Student: The target is a cupin domain-containing protein from the Terrabacteria group: MTKVVQTAGRDALGTESPTSHGGIFGLGGPNDAYAQYFTGQSYLNPLTDPAQTQFIANVTFEPGCRNNWHIHHAEDGGGQILLVTDGEGWYQEWGQPARRLLPGDVVVIPANVKHWHGAAADSWMSHVAFEAPGTACANEWCEPVTDEEYAALSLQ

The starting minibinder is: DDDDDDDELFARFAAFFFFFGFYSHLNLSGLSRKERLRVLYDRFEKGLENYLKHTGEPDPEIVYMFEESLEEVRRRIEQ

Computed backbone of the complex, before any changes:
């Protein structure tokens, strides 16, 4: 049994802290080391040991948090796969309208395409992420998604 | 605490590999400490090479992070 009736309205985990917002794979720790590539607060929870297998992580974004524009470079294949598990967010490729992200969505981010993703203004968002197979891969981090660009999403 | 320090190093570099997109499977099974560190070093070298190859105007901060990681791994190999 995963849920217990609570006298204070707490869930089965007994907390209403930010740790409850990581979804079923967990919040992990604040992404301080790479905060310069995000507007707002994000969290990283490694789910696998990269010394043993494919690196997979859960990434959580606070409301309004998003990463910078960036590119997953590859000569062949590449890109990144997101499995949205909790909350609501946005994904946008350069020059295209943004798309809403909801739990159950699978985002196949193509290599060599400038894009960003993050949470909606009024919601946390979590997704599992891992690299798609590719050759000669590397990421390029570009400019922030400005507050003006981000606010405009509500008008599209 | 030399092996414990290496465990923290590998964990920290997992996040680095994730953010800089050059990571695939490491096959470290059966490797000695120095062999594991050498695999990491080679992967960072290749990662930097790939970054520079793809990026017309490399970000000096990113290059610095690669170079600092390479130096840290090299230092541990020489311990």
């Amino acid at each position: 049994m995963t849920k217990v009736v609570q006298t204070a309205g707490r869930d089965a985990l007994g907390t209403e802290s930010p740790t409850s917002h990581g979804g079923i794979f967990g919040l992990g720790g604040p992404n301080d080391a790479y905060a310069q590539y995000f507007t707002g607060q994000s969290y990283l929870n490694p789910l696998t040991d990269p010394a043993q297998t494919q690196f997979i992580a859960n990434v959580t974004f606070e409301p309004g948090c998003r990463n910078n524009w960036h590119i997953h470079h590859a000569e062949d294949g590449g890109g990144q796969i997101l499995l949205v598990t909790d909350g609501e967010g946005w994904y946008q490729e350069w020059g295209q309208p943004a798309r809403r992200l909801l739990p159950g969505d699978v985002v196949v981010i193509p290599a060599n395409v400038k894009h960003w993703h993050g949470a909606a203004a009024d919601s946390w968002m979590s997704h599992v992420a891992f690299e798609a197979p590719g050759t000669a891969c590397a990421n390029e981090w570009c400019e922030p998604v400005t507050d003006e660009e981000y606010a405009a999403l509500s008008l599209q | 605490d030399d092996d414990d320090d290496d465990d923290e190093l590998f964990a920290r570099f997992a996040a680095f590999f994730f953010f800089f997109g050059f990571y695939s499977h490491l096959n470290l099974s059966g490797l000695s400490r120095k062999e594991r560190l050498r695999v990491l070093y080679d992967r960072f070298e290749k990662g930097l090479e790939n970054y520079l190859k793809h990026t017309g105007e490399p970000d000096p901060e990113i290059v610095y992070m690669f170079e600092e990681s390479l130096e840290e791994v090299r230092r541990r190999i020489e311990q």

Tutor: The structures, like every gain, loss or neutral effect, are computational estimates rather than measurements.

Student: The first variant is p.Phe19Asp + p.His54Gln. Binder Phe19 rests against target Asn31, Tyr34, Phe38 and Trp141, and binder His54 against target His73 and Ala74. Is the complex predicted to strengthen or weaken?

Tutor: To weaken greatly, with no reliable binding arrangement. A charge among aromatic rings is probably costly, though Gln54 may share the blame.

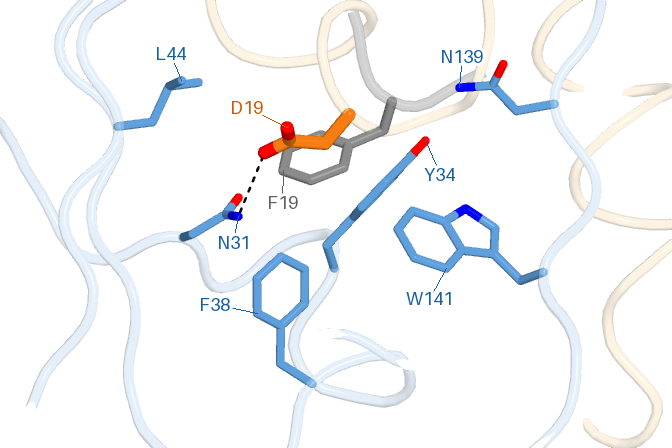
The p.Phe19Asp site near target Tyr34, Phe38 and Trp141, with the old side chain gray, the new one orange and target residues blue. Only one of the repeated predictions is pictured each time, with dashes for its possible hydrogen bonds; a bond that most other predictions lack is treated as absent in the text.

Student: Binder Tyr23 lies against target Phe55, and binder Leu28 against target Ala51. Is p.Tyr23Asp + p.Leu28Val predicted to be neutral?

Tutor: Yes, so the starting design remains the running best. Asp23 makes no lasting contact, while Val28 still meets target Ala51 and adds a backbone hydrogen bond there. These loop positions seem tolerant.

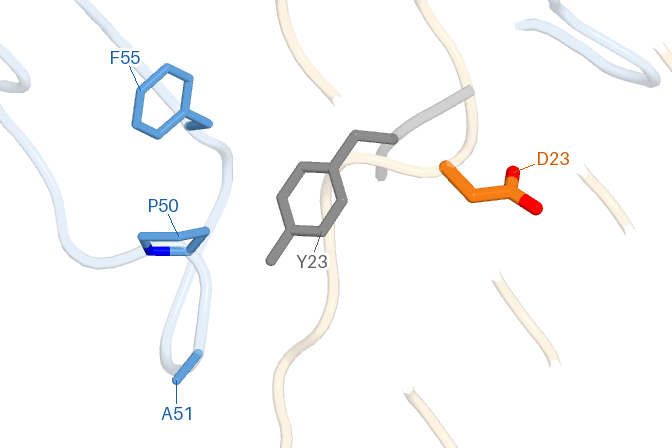
The p.Tyr23Asp site with target Pro50, Ala51 and Phe55.

Student: Binder Phe18 nestles among target Leu44, Phe55, Val59 and Ala129, and binder Leu28 touches target Ala51. Does p.Phe18Leu + p.Leu28Met sacrifice predicted binding strength?

Tutor: Yes, a great deal, and no convincing complex emerges. Position 28 tolerated valine, so I suspect leucine underfills the hydrophobic pocket around position 18.

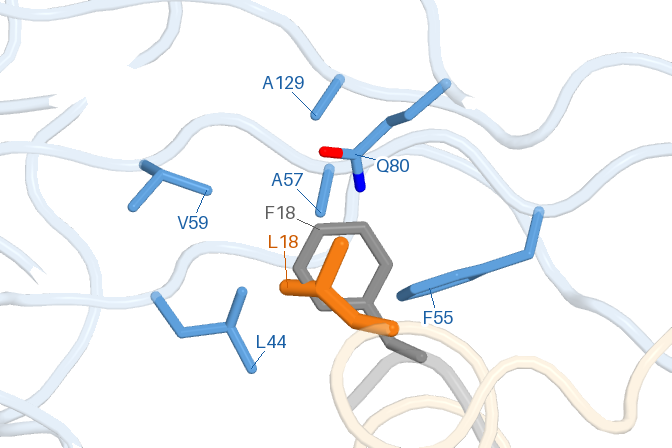
The p.Phe18Leu site with target Leu44, Phe55, Val59 and Ala129.

Student: Binder Phe10 has no steady contact. Binder His54 touches target His73 and Ala74 and hydrogen-bonds to the target's Ala136 backbone. Does p.Phe10Leu + p.His54Leu cost any modelled binding?

Tutor: No, it gains and becomes the running best. Leu10 reaches target Pro50 and Ala51, and Leu54 fits against target His73 and Ala136. Added nonpolar contact at either site could explain it.

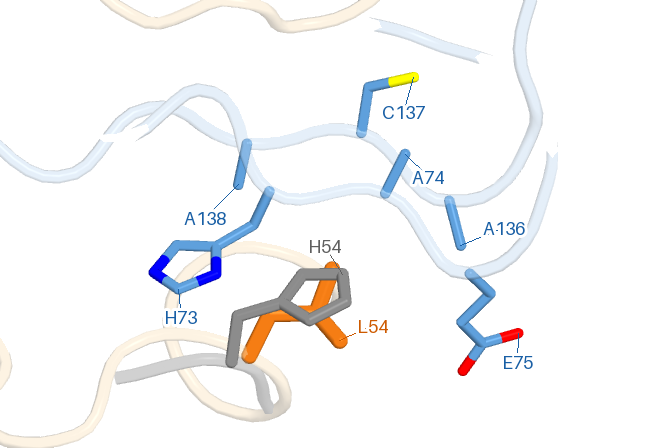
The p.His54Leu site with target His73, Ala74 and Ala136.

Student: Binder Ser24 grazes target Gln54, Phe55 and Glu131, and binder Gly56 grazes target Glu140. Is p.Ser24Gly + p.Gly56Lys expected to increase affinity?

Tutor: No, a decrease is expected. Neither new residue holds a contact, and the contacts leave the loss unexplained.

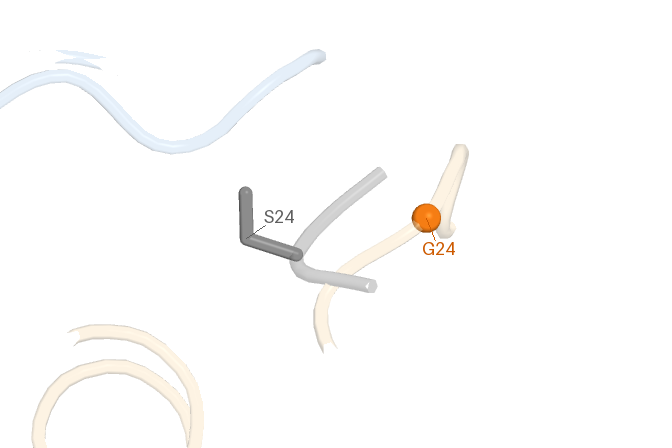
The p.Ser24Gly site, with the old binder superimposed on the new pose.

Student: Binder Phe22 brushes target Cys137, and binder Gly47 has no stable partner. Does p.Phe22Asn + p.Gly47Ser weaken or strengthen the predicted association?

Tutor: It weakens it sharply. Asn22 only skims target Glu131, Cys137 and Ala138, Ser47 finds no partner, and binder Asn50 leaves target Ala136. Serine might disturb the second helix, but the replacements aren't separated here.

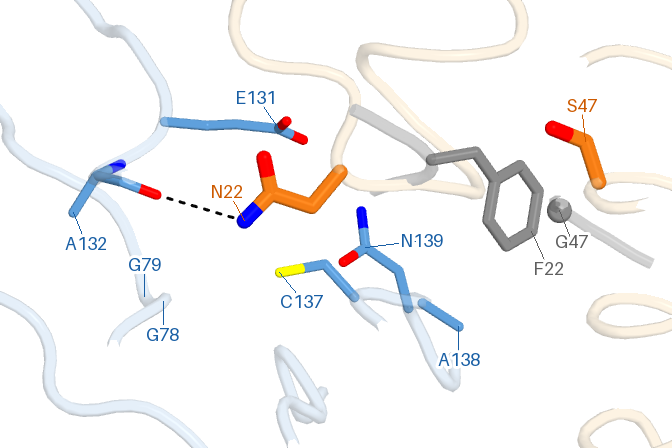
The p.Phe22Asn and p.Gly47Ser sites with target Glu131, Cys137 and Ala138.

Student: Binder Phe18 fills its pocket around target Leu44, Phe55 and Val59, and binder Leu28 meets target Ala51. Does p.Phe18Ala + p.Leu28Ser strengthen or weaken the modelled complex?

Tutor: It weakens it severely, leaving no dependable pose. Alanine would leave the pocket largely empty. Both variants that shrink Phe18 fare badly, although both also change position 28.

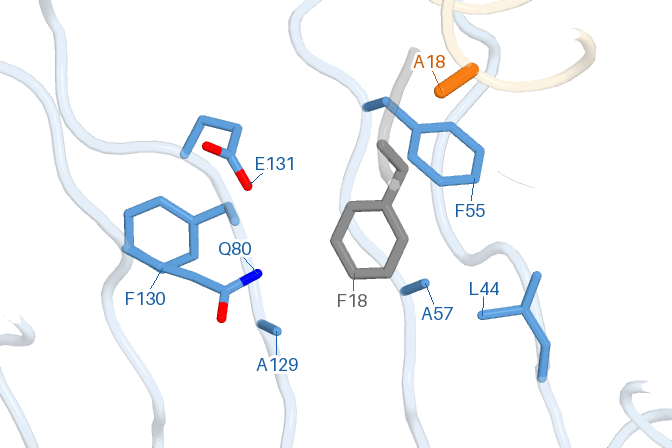
The p.Phe18Ala site with target Leu44, Phe55 and Ala129, the variant overlaid on the earlier design's pose.

Student: Binder Leu10 touches target Pro50 and Ala51, and binder Lys53 forms a salt bridge with target Glu75. Is p.Leu10Phe + p.Lys53Gly neutral in the prediction?

Tutor: No, it's detrimental. Phe10 only grazes target Pro50, and Gly53 loses the bridge. Either could matter, and glycine also tends to destabilize helices.

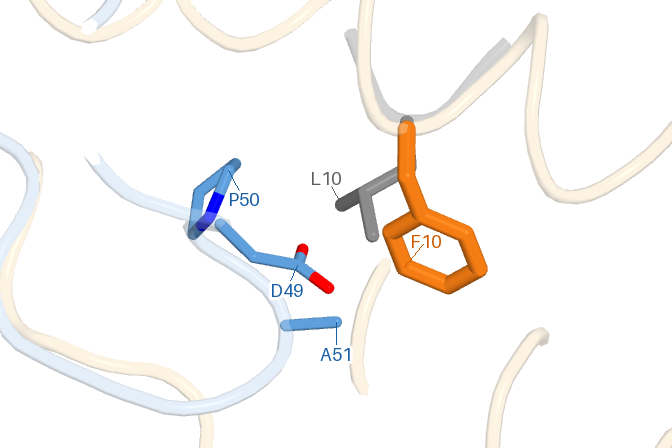
The p.Leu10Phe site with target Pro50 and Ala51.

Student: Binder Phe19 contacts target Tyr34, Phe38 and Leu44, and binder Lys53 pairs with target Glu75. Does p.Phe19Pro + p.Lys53Phe sacrifice computed strength?

Tutor: Yes, heavily. Pro19 touches target Tyr34 and Trp141, but the salt bridge goes, the binder shifts, and its Leu10 and Ala14 leave target Pro50. Proline may distort the first helix, besides lacking phenylalanine's reach.

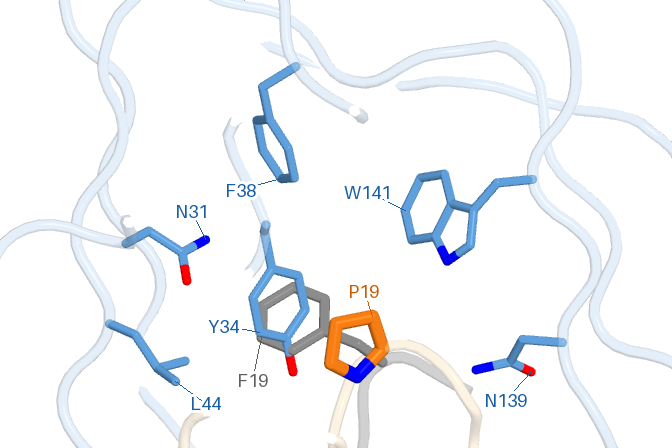
The p.Phe19Pro site with target Tyr34, Phe38 and Trp141.

Student: Binder Leu54 sits against target His73 and Ala136, and binder Glu61 skims target Gln36. Does p.Leu54Ile + p.Glu61Asp cost us any predicted binding?

Tutor: Yes, much is lost. Ile54 meets target His73 and Ala138, Asp61 still skims target Gln36, and binder Thr55 leaves target Glu140. Those changes look too small to explain it, though both new residues favor helices less than the old.

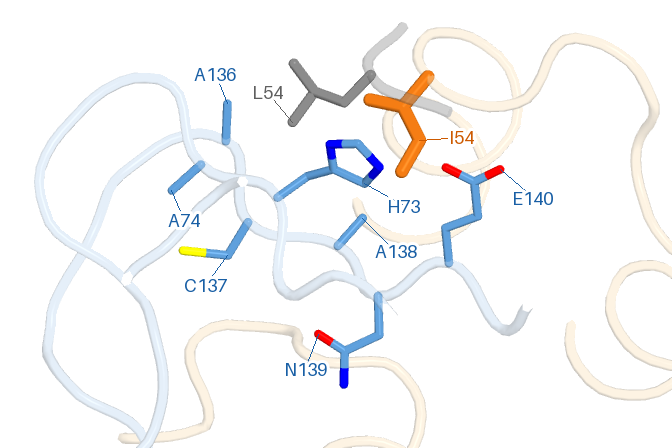
The p.Leu54Ile site with target His73, Ala136 and Ala138.

Student: Binder Phe16 makes a backbone hydrogen bond to target Tyr34, and binder Glu61 lightly touches target Gln36. Is p.Phe16Leu + p.Glu61Asn expected to increase affinity?

Tutor: No, a large decrease is expected. Leu16 leans on target Tyr34 without that bond, Asn61 has no steady contact, and binder Leu10 leaves target Pro50. Either replacement might alter how the helices sit.

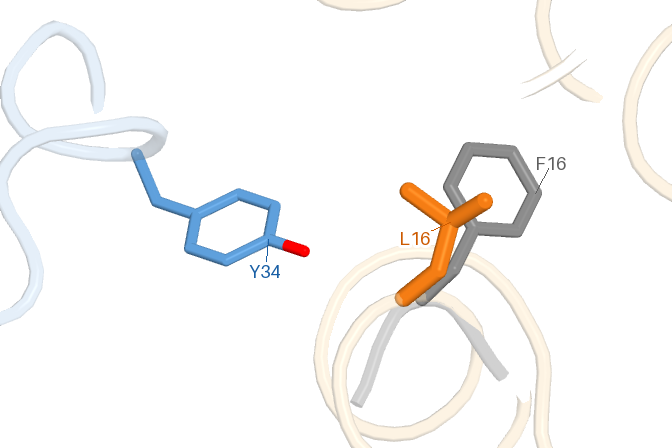
The p.Phe16Leu site with target Tyr34.

Student: Take the same binder Phe16, bonded to target Tyr34, and binder Lys53, paired with target Glu75. Does p.Phe16His + p.Lys53Ala weaken or strengthen the modelled association?

Tutor: It weakens it greatly. His16 touches and hydrogen-bonds to target Tyr34, but the bridge disappears, the pose moves, and binder Phe18 loses target Val59. Every variant replacing Lys53 has fallen, which suggests it matters, though it never changed alone.

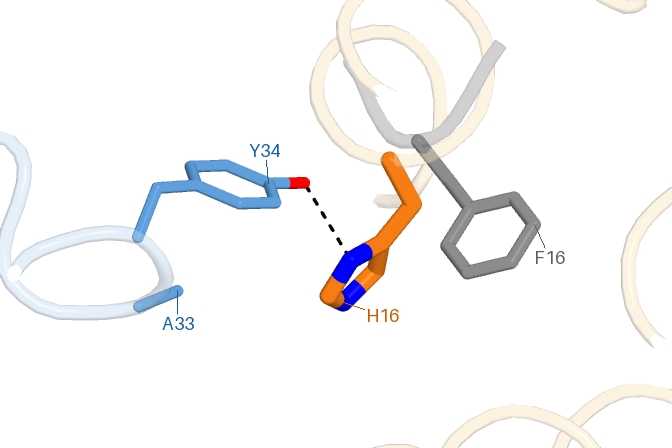
The p.Phe16His site with target Ala33 and Tyr34.

Student: Binder Ala15 just reaches target Tyr34, Leu44 and Phe55, and binder Phe22 brushes target Cys137. Is p.Ala15Ile + p.Phe22Asn predicted to strengthen or weaken the complex?

Tutor: To strengthen it, giving a new running best. Ile15 fills space against target Tyr34, Leu44, Pro46 and Phe55. Asn22 settles against target Glu131 and Cys137 and hydrogen-bonds to the target's Ala132 backbone. Asn22 fared badly alongside Ser47, so its value may depend on its company, or Ile15 may supply the gain.

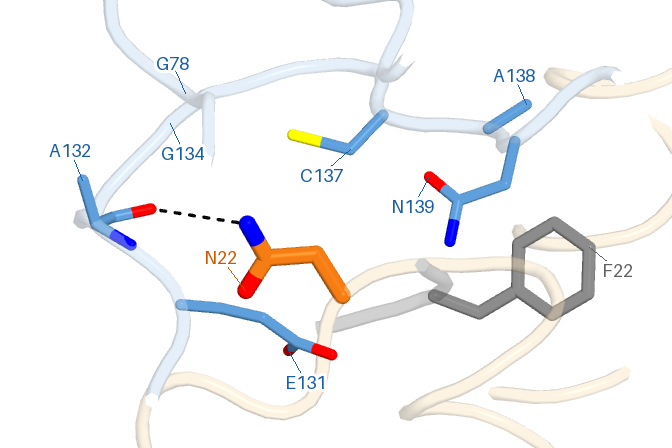
The p.Phe22Asn site with target Glu131, Ala132 and Cys137.

Student: Binder His25 grazes target Gln54, and binder Leu54 contacts target His73, Ala136 and Cys137. Is p.His25Tyr + p.Leu54Arg predicted to be neutral?

Tutor: No, it's detrimental. Tyr25 meets target Thr53. Arg54 stays against target His73 and forms a salt bridge with target Glu75, but binder Lys53 loses its own. Arginine seems merely to take over that bridge while giving up nonpolar contact.

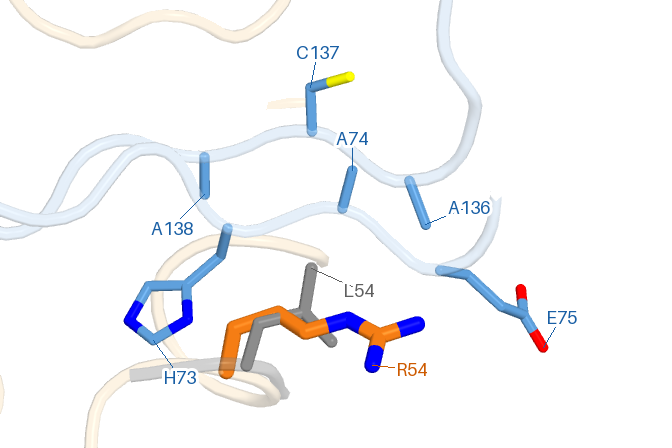
The p.Leu54Arg site with target His73, Glu75 and Ala136.

Student: Binder Glu57 skims target Glu140, and binder Met65 skims target Tyr34, Gln36 and Tyr37. Does p.Glu57Gly + p.Met65Glu sacrifice modelled strength?

Tutor: No, it improves, and this becomes the running best. Gly57 has no steady contact, Glu65 hydrogen-bonds to target Tyr34, and binder Asp59 now bonds to target Tyr37. Carboxylates suit tyrosine hydroxyls, and removing an acid near target Glu140 may also ease repulsion.

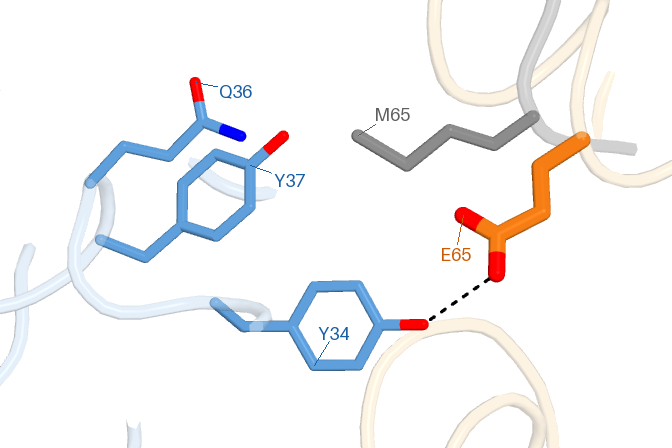
The p.Met65Glu site with target Tyr34, Gln36 and Tyr37.

Student: Binder Ser24 and Gly56 now have no lasting contacts. On this background, does p.Ser24Gly + p.Gly56Lys cost any computed binding?

Tutor: No, it holds about level, and the running best stays. Gly24 grazes target Gln54 and Phe55, and Lys56 bonds through its backbone to target Glu140. This pair was harmful earlier, so its effect apparently depends on the surrounding sequence.

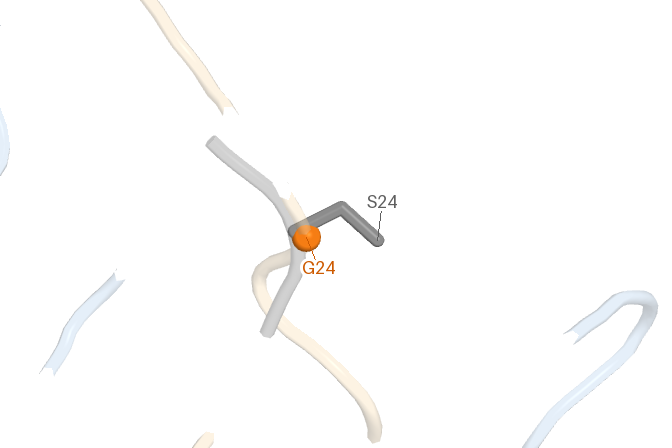
A close-up of the p.Ser24Gly site.

Student: Binder Gly57, like Ser24, holds no contact. Is p.Ser24Gly + p.Gly57Lys expected to increase affinity?

Tutor: No, essentially no change is expected, so it isn't kept. Gly24 again grazes target Gln54 and Phe55. Lys57 makes a backbone hydrogen bond to target Glu140 but no salt bridge, perhaps why its charge brings nothing.

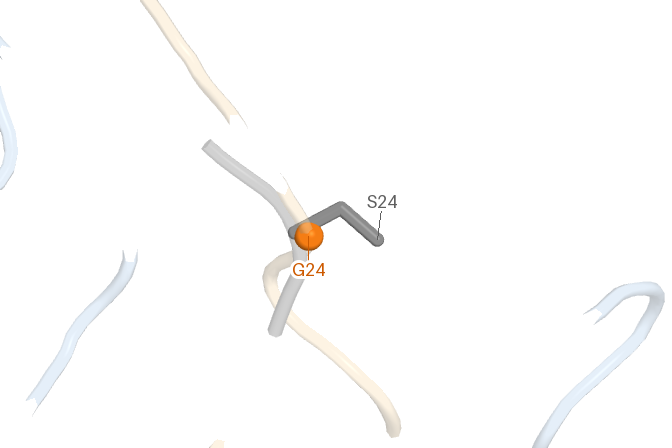
The binder loop around p.Ser24Gly.

Student: Binder Asn22 touches target Glu131 and Cys137 and bonds to target Ala132. Binder Leu54 contacts target His73, Cys137 and Ala138. Does p.Asn22Phe + p.Leu54Asn weaken or strengthen the predicted association?

Tutor: It weakens it. Phe22 loses the bond and only brushes target Cys137. Asn54 keeps target His73 and bonds to the target's Ala136 backbone, but sheds the other contacts. Each site plausibly gets chemistry that suits it less.

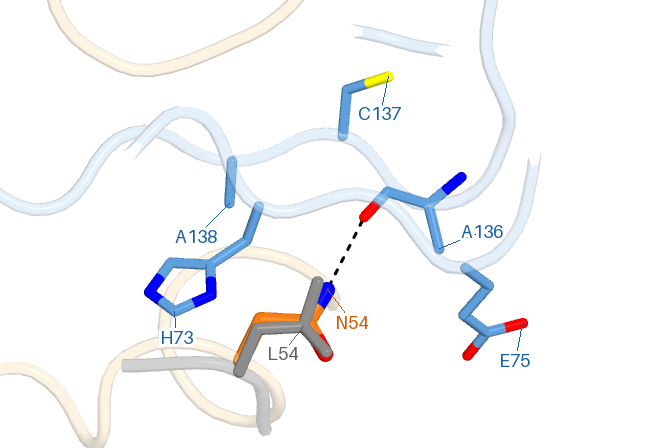
The p.Leu54Asn site with target His73, Ala136 and Cys137.

Student: Binder Leu10 touches target Pro50 and Ala51, and binder Ile15 touches target Leu44 and Phe55. Does p.Leu10Val + p.Ile15Val strengthen or weaken the modelled complex?

Tutor: Neither, and the running best stands. Both valines keep those partners, so a smaller branched side chain seems sufficient.

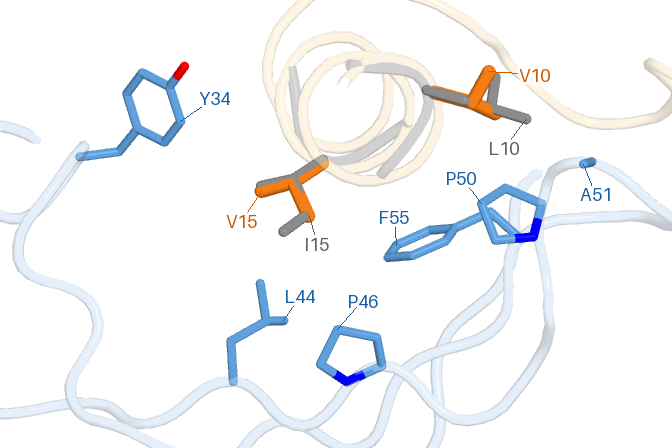
The p.Leu10Val and p.Ile15Val sites with target Leu44, Pro50, Ala51 and Phe55.

Student: Which design is best overall?

Tutor: The one carrying p.Phe10Leu + p.Ala15Ile + p.Phe22Asn + p.His54Leu + p.Glu57Gly + p.Met65Glu, predicted to bind far better than the start: DDDDDDDELLARFAIFFFFFGNYSHLNLSGLSRKERLRVLYDRFEKGLENYLKLTGGPDPEIVYEFEESLEEVRRRIEQ

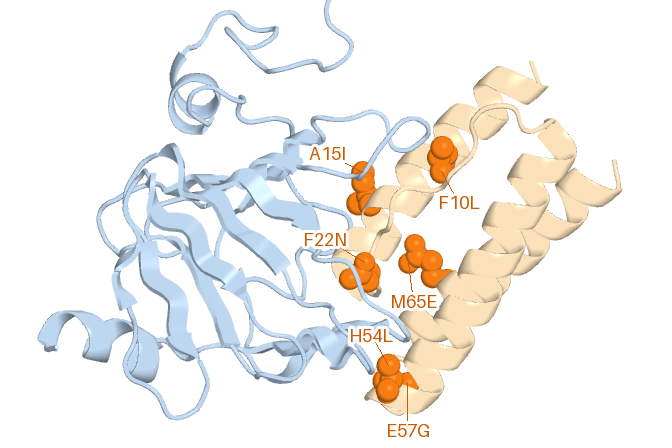
The whole final complex, target pale blue and binder pale orange, with side chains that differ from the start as orange spheres.

Student: What does this target want from a binder?

Tutor: Replacements always came in pairs, so individual preferences are inferences. The predictions favor an aromatic core on the binder: Phe18 in the pocket of target Leu44, Phe55, Val59 and Ala129, with Phe19 and Phe20 against target Tyr34 and Trp141 and their backbones bonded to target Asn139. Beside it, they favor branched aliphatic side chains at binder position 10, facing target Pro50 and Ala51, and position 15, facing target Leu44 and Phe55.

On the binder's second helix, they favor Leu54 against target His73, and Lys53 paired with target Glu75. Polar groups suit the edges: binder Asn22 toward the target's Ala132 backbone, and binder Asp59 and Glu65 toward target Tyr37 and Tyr34.

The predictions argue against shrinking binder Phe18, putting a charge or proline at 19, removing Lys53, or exchanging Leu54, even for isoleucine. Binder Phe16, Gly47 and Glu61 also look safer left alone, although their contacts don't show why.